Changing a nanobody against Immunity protein 53

The target is Immunity protein 53 of a polymorphic toxin system, from Streptosporangiaceae.

Target sequence: MPVPPKQLKSLVEDEVDSHAYKHWPQLGEVTVRWRGSYGYLTGHWDDDEDDTGFPLARIEYLGSPEMWTFAIYQPSSDSYQESVLLNGRPVGTPNEALDCACTIHLAQTDDHTR

Starting nanobody, numbered sequentially along the chain: QVQLQESGGGLVQAGGSLRLSCTASGRTRRIYTRGWFRQAPGKDREFVAAIRWRDGSTDNAGSVKGRFTISRDNAKNTVYLQMNSLKPEDTAVYYCAAAHETLPRSASLYDYWGQGTQVTVSS

Modelled complex:
Amino acid sequence: MPVPPKQLKSLVEDEVDSHAYKHWPQLGEVTVRWRGSYGYLTGHWDDDEDDTGFPLARIEYLGSPEMWTFAIYQPSSDSYQESVLLNGRPVGTPNEALDCACTIHLAQTDDHTR
Amino acid sequence: QVQLQESGGGLVQAGGSLRLSCTASGRTRRIYTRGWFRQAPGKDREFVAAIRWRDGSTDNAGSVKGRFTISRDNAKNTVYLQMNSLKPEDTAVYYCAAAHETLPRSASLYDYWGQGTQVTVSS
Repeated sequence: MPVPPKQLKSLVEDEVDSHAYKHWPQLGEVTVRWRGSYGYLTGHWDDDEDDTGFPLARIEYLGSPEMWTFAIYQPSSDSYQESVLLNGRPVGTPNEALDCACTIHLAQTDDHTR
Repeated sequence: QVQLQESGGGLVQAGGSLRLSCTASGRTRRIYTRGWFRQAPGKDREFVAAIRWRDGSTDNAGSVKGRFTISRDNAKNTVYLQMNSLKPEDTAVYYCAAAHETLPRSASLYDYWGQGTQVTVSS
């Protein structure tokens, strides 16, 4: 099971939050916590320095920067369920996983809720 | 809400060196890239170098590779451009810039700009 290199972890952390800045402005930040081959994407509201955040998704490194599996966080069971991305594929980029997770978890929010 | 202030420009003879500094003030959260552009009179702004703030990885334009080095000091919130082996064609206004994008080369992808500092290289 490949573990993402340190430089790739650093890049993924910047890229997912940069992507969120542009496409998910209701989020103040997206962070990644790493464990083995897994990255855990967590969303944070804009106004909360002591916000531990809310889980969005888990991604799994498959040995290539463009190849990650996707599991959606399920609040009802406090668990991650393997799923497909919005394009129907089971493997993609961290930004594609973020888009899928935010589409599912933030679907009922828009700019007027701020 | 980020302000960038350049310093270190001036007049130098060809073959000489200068070090530019750019200090950021304000909220720098979610700014992933800082960099340098330059603009000579009558020319478009040209990418010079950029650094990713988190890990210090860099990207340099081919025209300055081997002569210019971008670096950072996290504690001082400052990015540097060390310019060695200067040539008259390096004469330009040098602009510090910062972006919410990771290592962009296009000026249009940089969100914040300094006022610029003049570098003049005499023959």

Every structure and binding outcome described here is computed, and none is measured.

1. Is the E101→T design, changed in CDR3, a stronger binder than its parent, the starting nanobody? Prediction: no, weaker. The glutamate forms a salt bridge with target K22, whereas threonine only grazes target S18. A new salt bridge between binder R27 and target D47 apparently does not make up for the lost charge pair, and the parent stays.

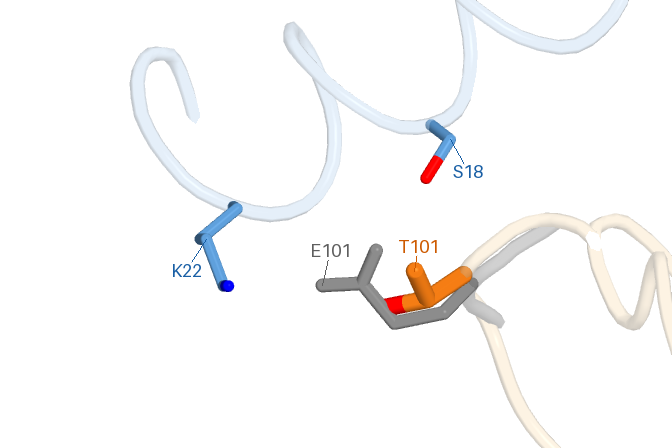
E101→T beside target S18 and K22, with the old side chain gray, the new one orange and target residues blue. Each close-up shows one of several predicted models, with close polar atoms joined by dashes; the text goes by what most predictions agree on, which may be fewer bonds.

2. How does R52→K, in CDR2, rate as a change to binding? Prediction: very harmful, most likely. The arginine rests against target L11, and with lysine the nanobody cannot be placed reliably on the target. Both residues are positive, so charge alone seems insufficient here; arginine's broad, flat end may matter.

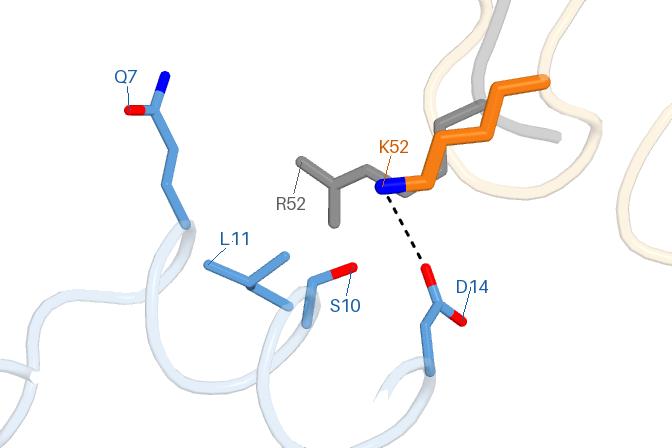
R52→K with target Q7, S10, L11 and D14.

3. Does T102→A, in CDR3, retain, exceed or fall short of the parent's binding? Prediction: it falls far short. The threonine fits against D14 and E15 on the target's helical surface, while the alanine design has no dependable binding arrangement. Alanine lacks threonine's hydroxyl and branching methyl, which suggests that filling this small space matters.

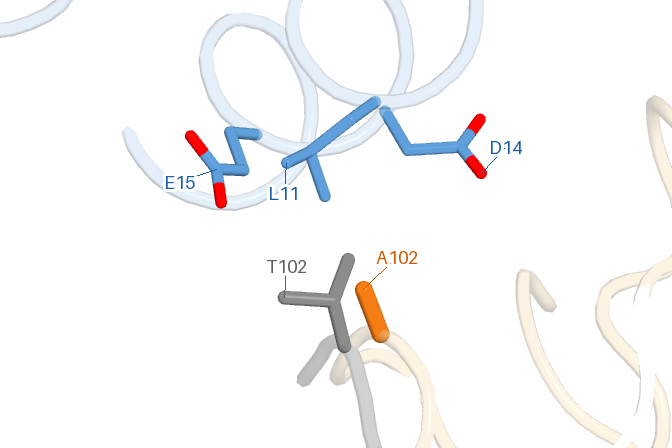
T102→A with target L11, D14 and E15.

4. Which tag fits R30→N, in CDR1: better, worse or tie? Prediction: worse, by a wide margin. The arginine forms a salt bridge with target D17, hydrogen bonds to the target backbone at D17, L27 and G28, and lies against target Y21 and G28. With asparagine, the complex becomes uncertain. A short, neutral amide probably cannot span these partners.

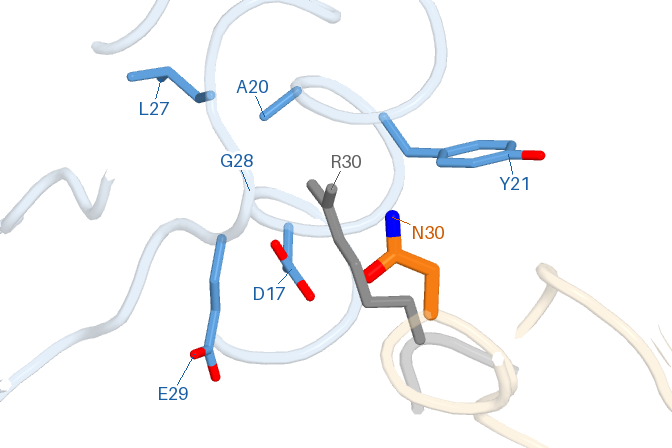
R30→N with target D17, A20, Y21, L27, G28 and E29.

5. Does D55→S, in CDR2, make a stronger binder than the parent? Prediction: no, a weaker one. The aspartate only brushes target S10, yet the serine design finds no reliable placement. So faint a contact does not explain the loss.

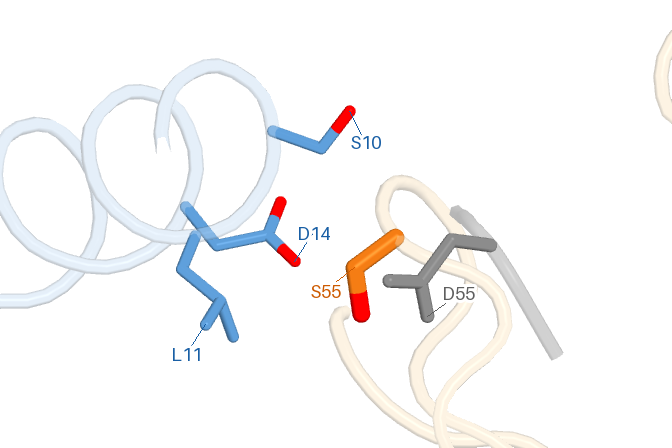
D55→S near target S10, L11 and D14.

6. How should we rate E101→D? Prediction: beneficial, most likely. Aspartate keeps the salt bridge with target K22 and adds a hydrogen bond to target S18. It is one methylene shorter than glutamate, which plausibly holds the negative charge where it can serve both of these residues, about a helical turn apart. The change is carried forward, and this design becomes the parent.

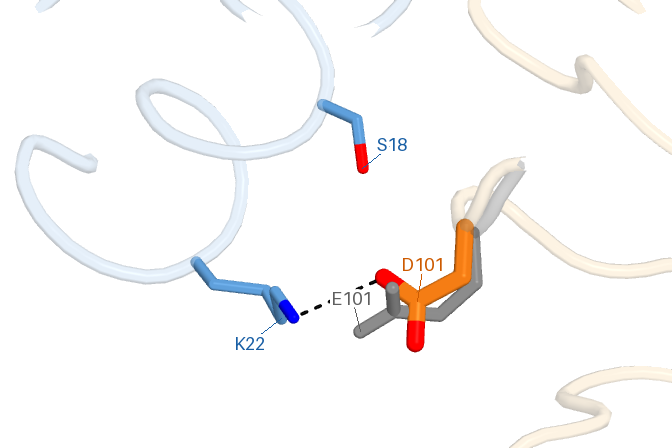
E101→D beside target S18 and K22.

7. Does L109→E, in CDR3, retain, exceed or fall short of the new parent's binding? Prediction: it retains it. Neither leucine nor glutamate makes a lasting contact with the target, which probably explains why swapping a hydrophobic side chain for a charged one matters so little. The parent keeps L109.

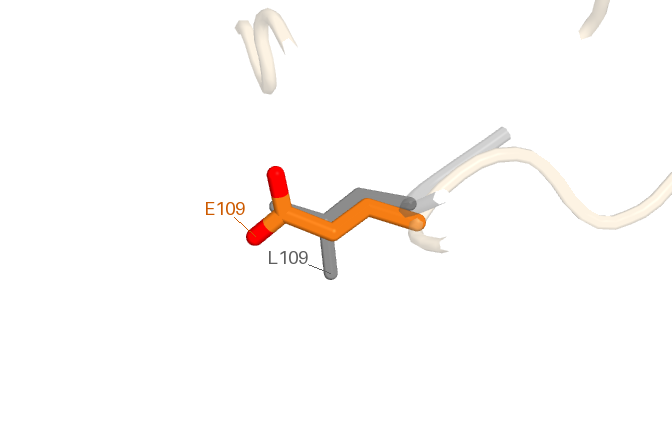
L109→E, with no target residue near enough to be drawn.

8. Is D101→R better, worse or a tie? Prediction: much worse. The aspartate bonds to target S18 and K22, whereas the arginine design yields no trustworthy complex. A long, positive side chain would be expected to repel that lysine. Taken with the threonine and glutamate results, this points to a preference for an acid at binder position 101.

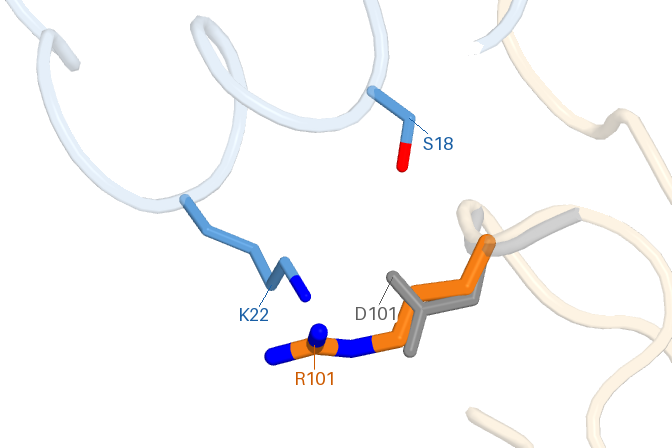
D101→R laid onto the parent's pose, with target S18 and K22.

9. Is the R52→T design a stronger binder than the parent? Prediction: no, far weaker. In this parent, R52 lies against target L11, hydrogen bonds to target S10 and forms a salt bridge with target D14. Threonine, probably too short to reach, keeps no steady hold on the target. The hydrogen bond from binder D101 to target S18 also disappears, so the effect extends to CDR3.

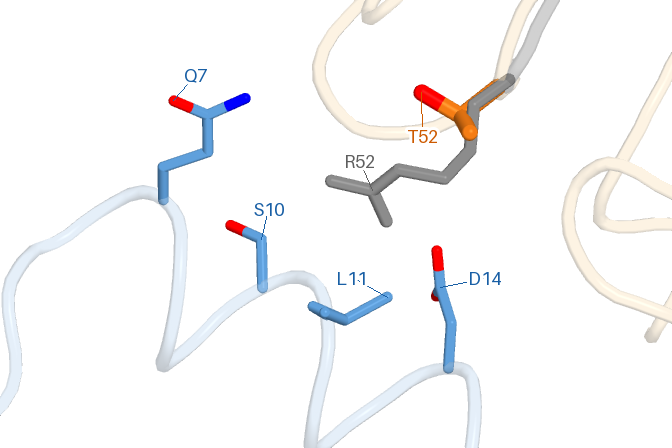
R52→T with target Q7, S10, L11 and D14.

10. What rating does D55→H earn? Prediction: very harmful, most likely. Aspartate only skims target Q7 and S10, while histidine settles against target L11. Elsewhere, however, binder R52 loses its hydrogen bond to target S10, binder R54 loses its packing on that serine, and binder H100 loses its hydrogen bond to target Y21. The ring may gain its contact by shifting the nanobody away from more useful ones.

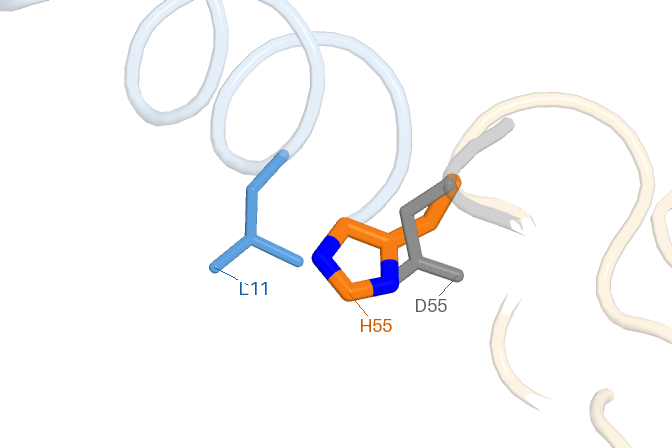
D55→H beside target L11, with the parent laid onto the new pose.

11. Does R52→S retain, exceed or fall short of the parent's binding? Prediction: it falls well short. Where arginine engages target S10, L11 and D14, serine leaves the nanobody's position unresolved. As with threonine, a hydroxyl on a short side chain seems unable to cover the distance.

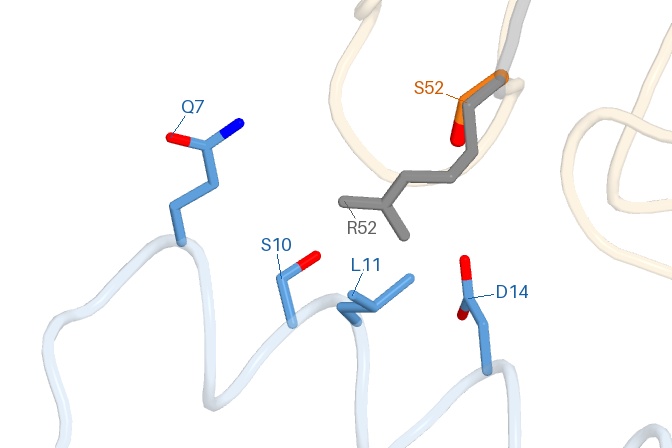
R52→S laid onto the parent's pose, with target Q7, S10, L11 and D14.

12. Better, worse or tie for R29→K, in CDR1? Prediction: a tie. The arginine hydrogen bonds to the backbone of target G28, forms salt bridges with target E29 and D47, and leans on the latter. Lysine makes only glancing contact with target E29. The arginine's interactions look substantial but apparently contribute little. The parent is unchanged.

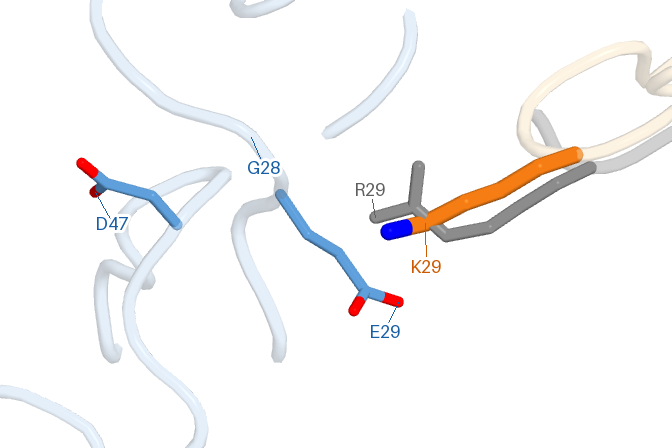
R29→K near target G28, E29 and D47.

13. Does R30→I give a stronger binder than the parent? Prediction: no, a much weaker one. Here the parent's arginine pairs with the charge of target D17, hydrogen bonds to the target backbone at D17 and G28, and rests on target Y21. The isoleucine design cannot be positioned with confidence, presumably because a branched hydrocarbon replaces none of the polar bonds.

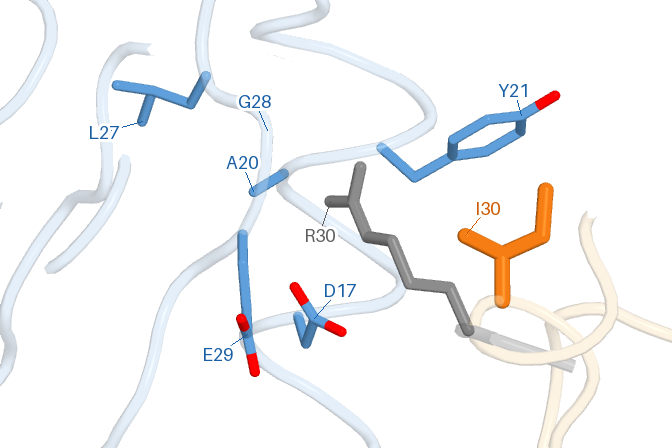
R30→I with target D17, A20, Y21, L27, G28 and E29.

14. How does R30→F rate? Prediction: very harmful, most likely. An aromatic ring might in principle take over the packing on target Y21, but no convincing complex emerges. Phenylalanine offers no charge to target D17 and no side-chain donor to the target backbone, so bulk and flatness appear insufficient.

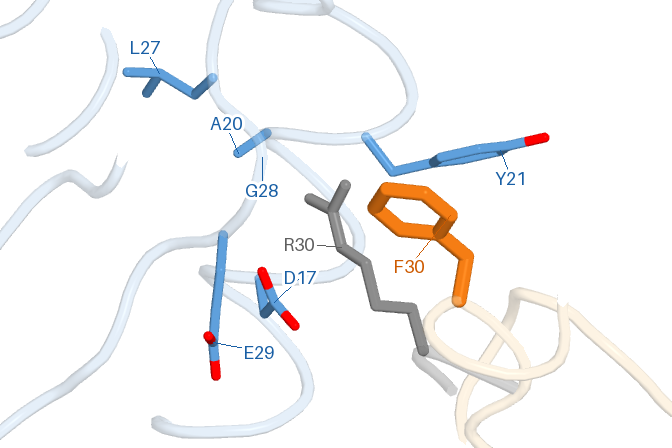
R30→F with target D17, A20, Y21, L27, G28 and E29.

15. Does R30→A retain, exceed or fall short of the parent's binding? Prediction: it falls far short. Alanine removes the atoms that reach target D17, Y21 and G28, and the placement becomes unreliable. Since so small a residue also fares badly, crowding alone is unlikely to explain the isoleucine and phenylalanine results.

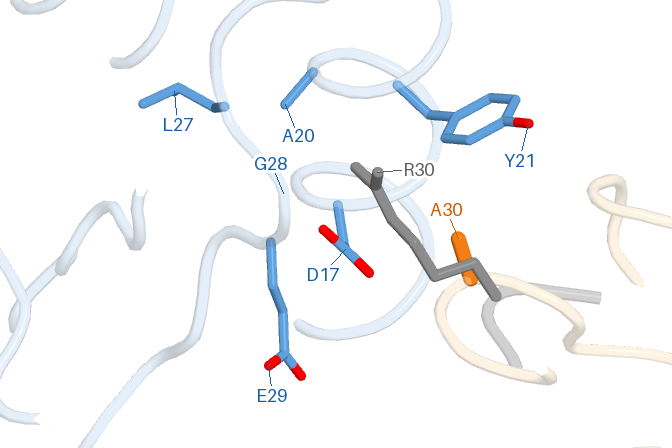
R30→A with target D17, A20, Y21, L27, G28 and E29.

16. Which tag goes to R30→G: better, worse or tie? Prediction: far worse. Glycine has no side chain to offer target D17, Y21 or G28, and the design has no well-defined bound position. Any flexibility it gives CDR1 does not seem to compensate.

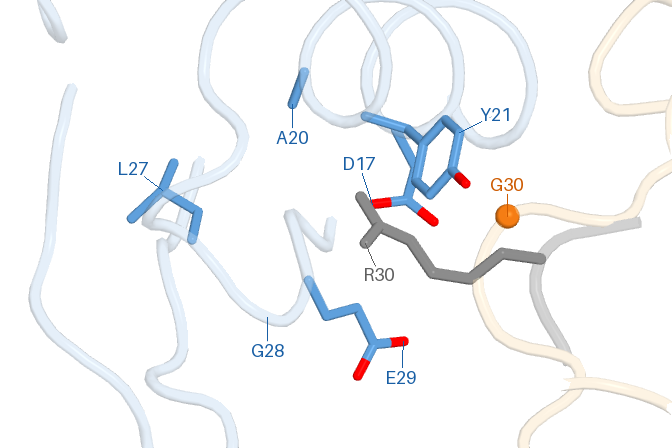
R30→G with target D17, A20, Y21, L27, G28 and E29.

17. Is the R30→K design a stronger binder than the parent? Prediction: no, weaker. Lysine lies against target D17 and keeps both that salt bridge and the hydrogen bond to the target's G28 backbone, but drops the D17 backbone bond and the Y21 packing. Also lost are the hydrogen bonds from binder R29 to target G28 and binder D101 to target S18, and the packing of binder T102 on target E15. The decline is milder than for the other replacements here, suggesting that charge does part of the job and arginine's guanidinium shape the rest.

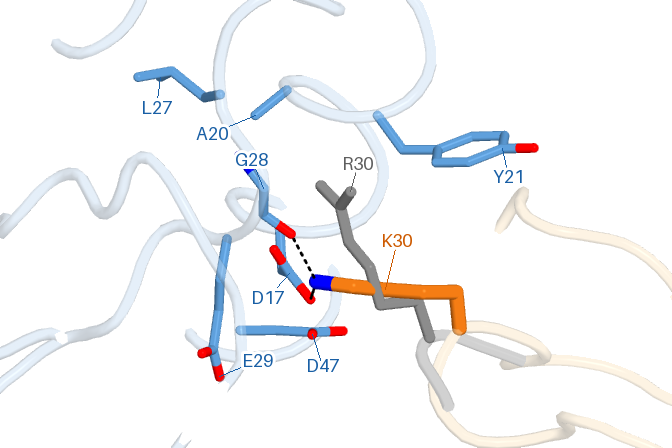
R30→K with target D17, A20, Y21, L27, G28, E29 and D47.

18. How should we rate R52→Y? Prediction: neutral, most likely. Tyrosine gives up arginine's hydrogen bond to target S10 and salt bridge with target D14, but lies against target L11 and D14 and hydrogen bonds to the latter. Positive charge therefore seems dispensable. Arginine and tyrosine both combine reach with a flat group and a hydrogen-bond donor, as lysine, threonine and serine do not. The parent keeps R52.

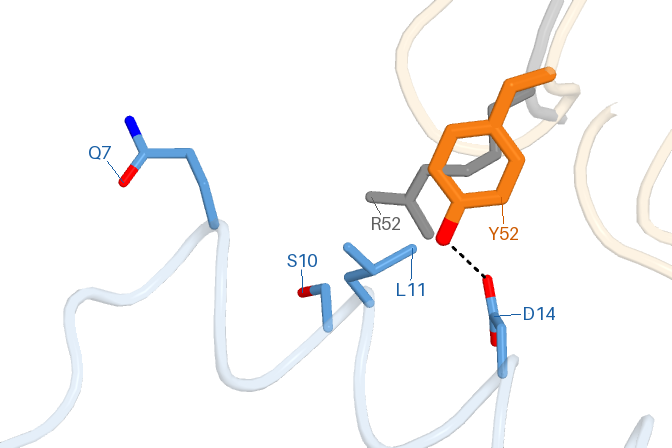
R52→Y with target Q7, S10, L11 and D14.

19. Does R54→S, in CDR2, retain, exceed or fall short of the parent's binding? Prediction: it exceeds it. Arginine lies across target S10 and D14 and forms salt bridges with target E13 and D14. Serine trades these for hydrogen bonds to target S10 and D14. A small hydroxyl may fit this close approach better and cost less to immobilize than a long, flexible chain. The change is kept.

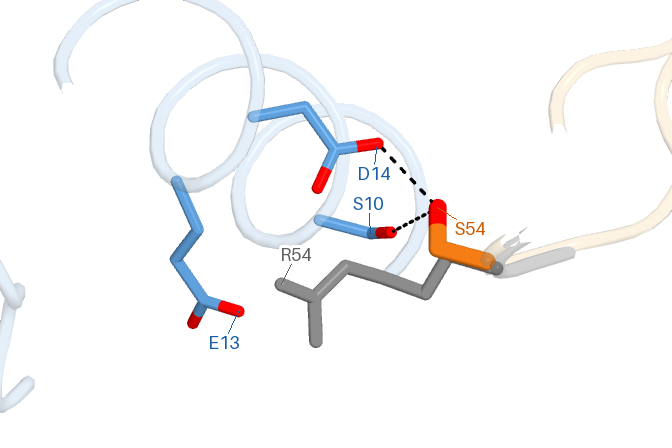
R54→S beside target S10, E13 and D14.

The best design overall is E101→D + R54→S, which has a confidently modelled interface and is predicted to bind far better than the starting nanobody.

Final sequence: QVQLQESGGGLVQAGGSLRLSCTASGRTRRIYTRGWFRQAPGKDREFVAAIRWSDGSTDNAGSVKGRFTISRDNAKNTVYLQMNSLKPEDTAVYYCAAAHDTLPRSASLYDYWGQGTQVTVSS

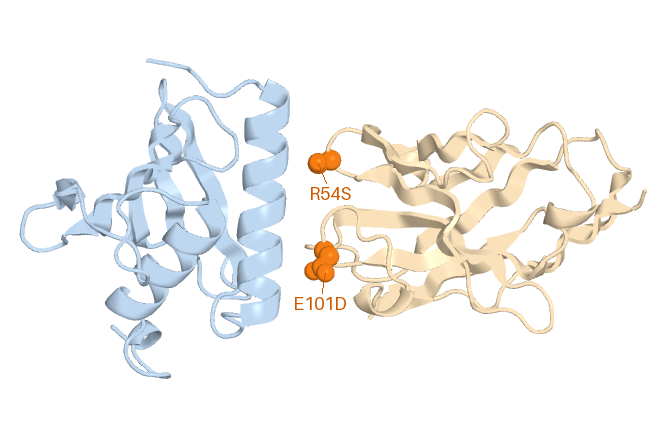
The whole final complex, with the target pale blue, the binder pale orange and the side chains of E101→D + R54→S as orange spheres.

What, then, does this target want from a binder? The predictions favor closely fitted polar contacts along its helical surface from S10 to K22 and with the loop backbone and strand at L27 and G28. In CDR1 they favor arginine at position 30, joining target D17, Y21 and the nearby backbone. In CDR2 they favor a long, flat, hydrogen-bonding side chain at 52, either arginine or tyrosine, and serine over arginine at 54. In CDR3 they favor a short acid at 101, facing target S18 and K22, and threonine over alanine at 102. Binder Y32 contacts target D14, D17 and S18, and binder H100 contacts target S18 and Y21, though no design tests either position.

The predictions argue against any of the tested replacements for binder R30, against lysine or a short side chain at 52, and against removing or reversing the charge at 101. They also favor keeping binder D55, despite its faint contacts. Lysine at 29 and glutamate at 109 are tolerated, with no predicted gain in binding.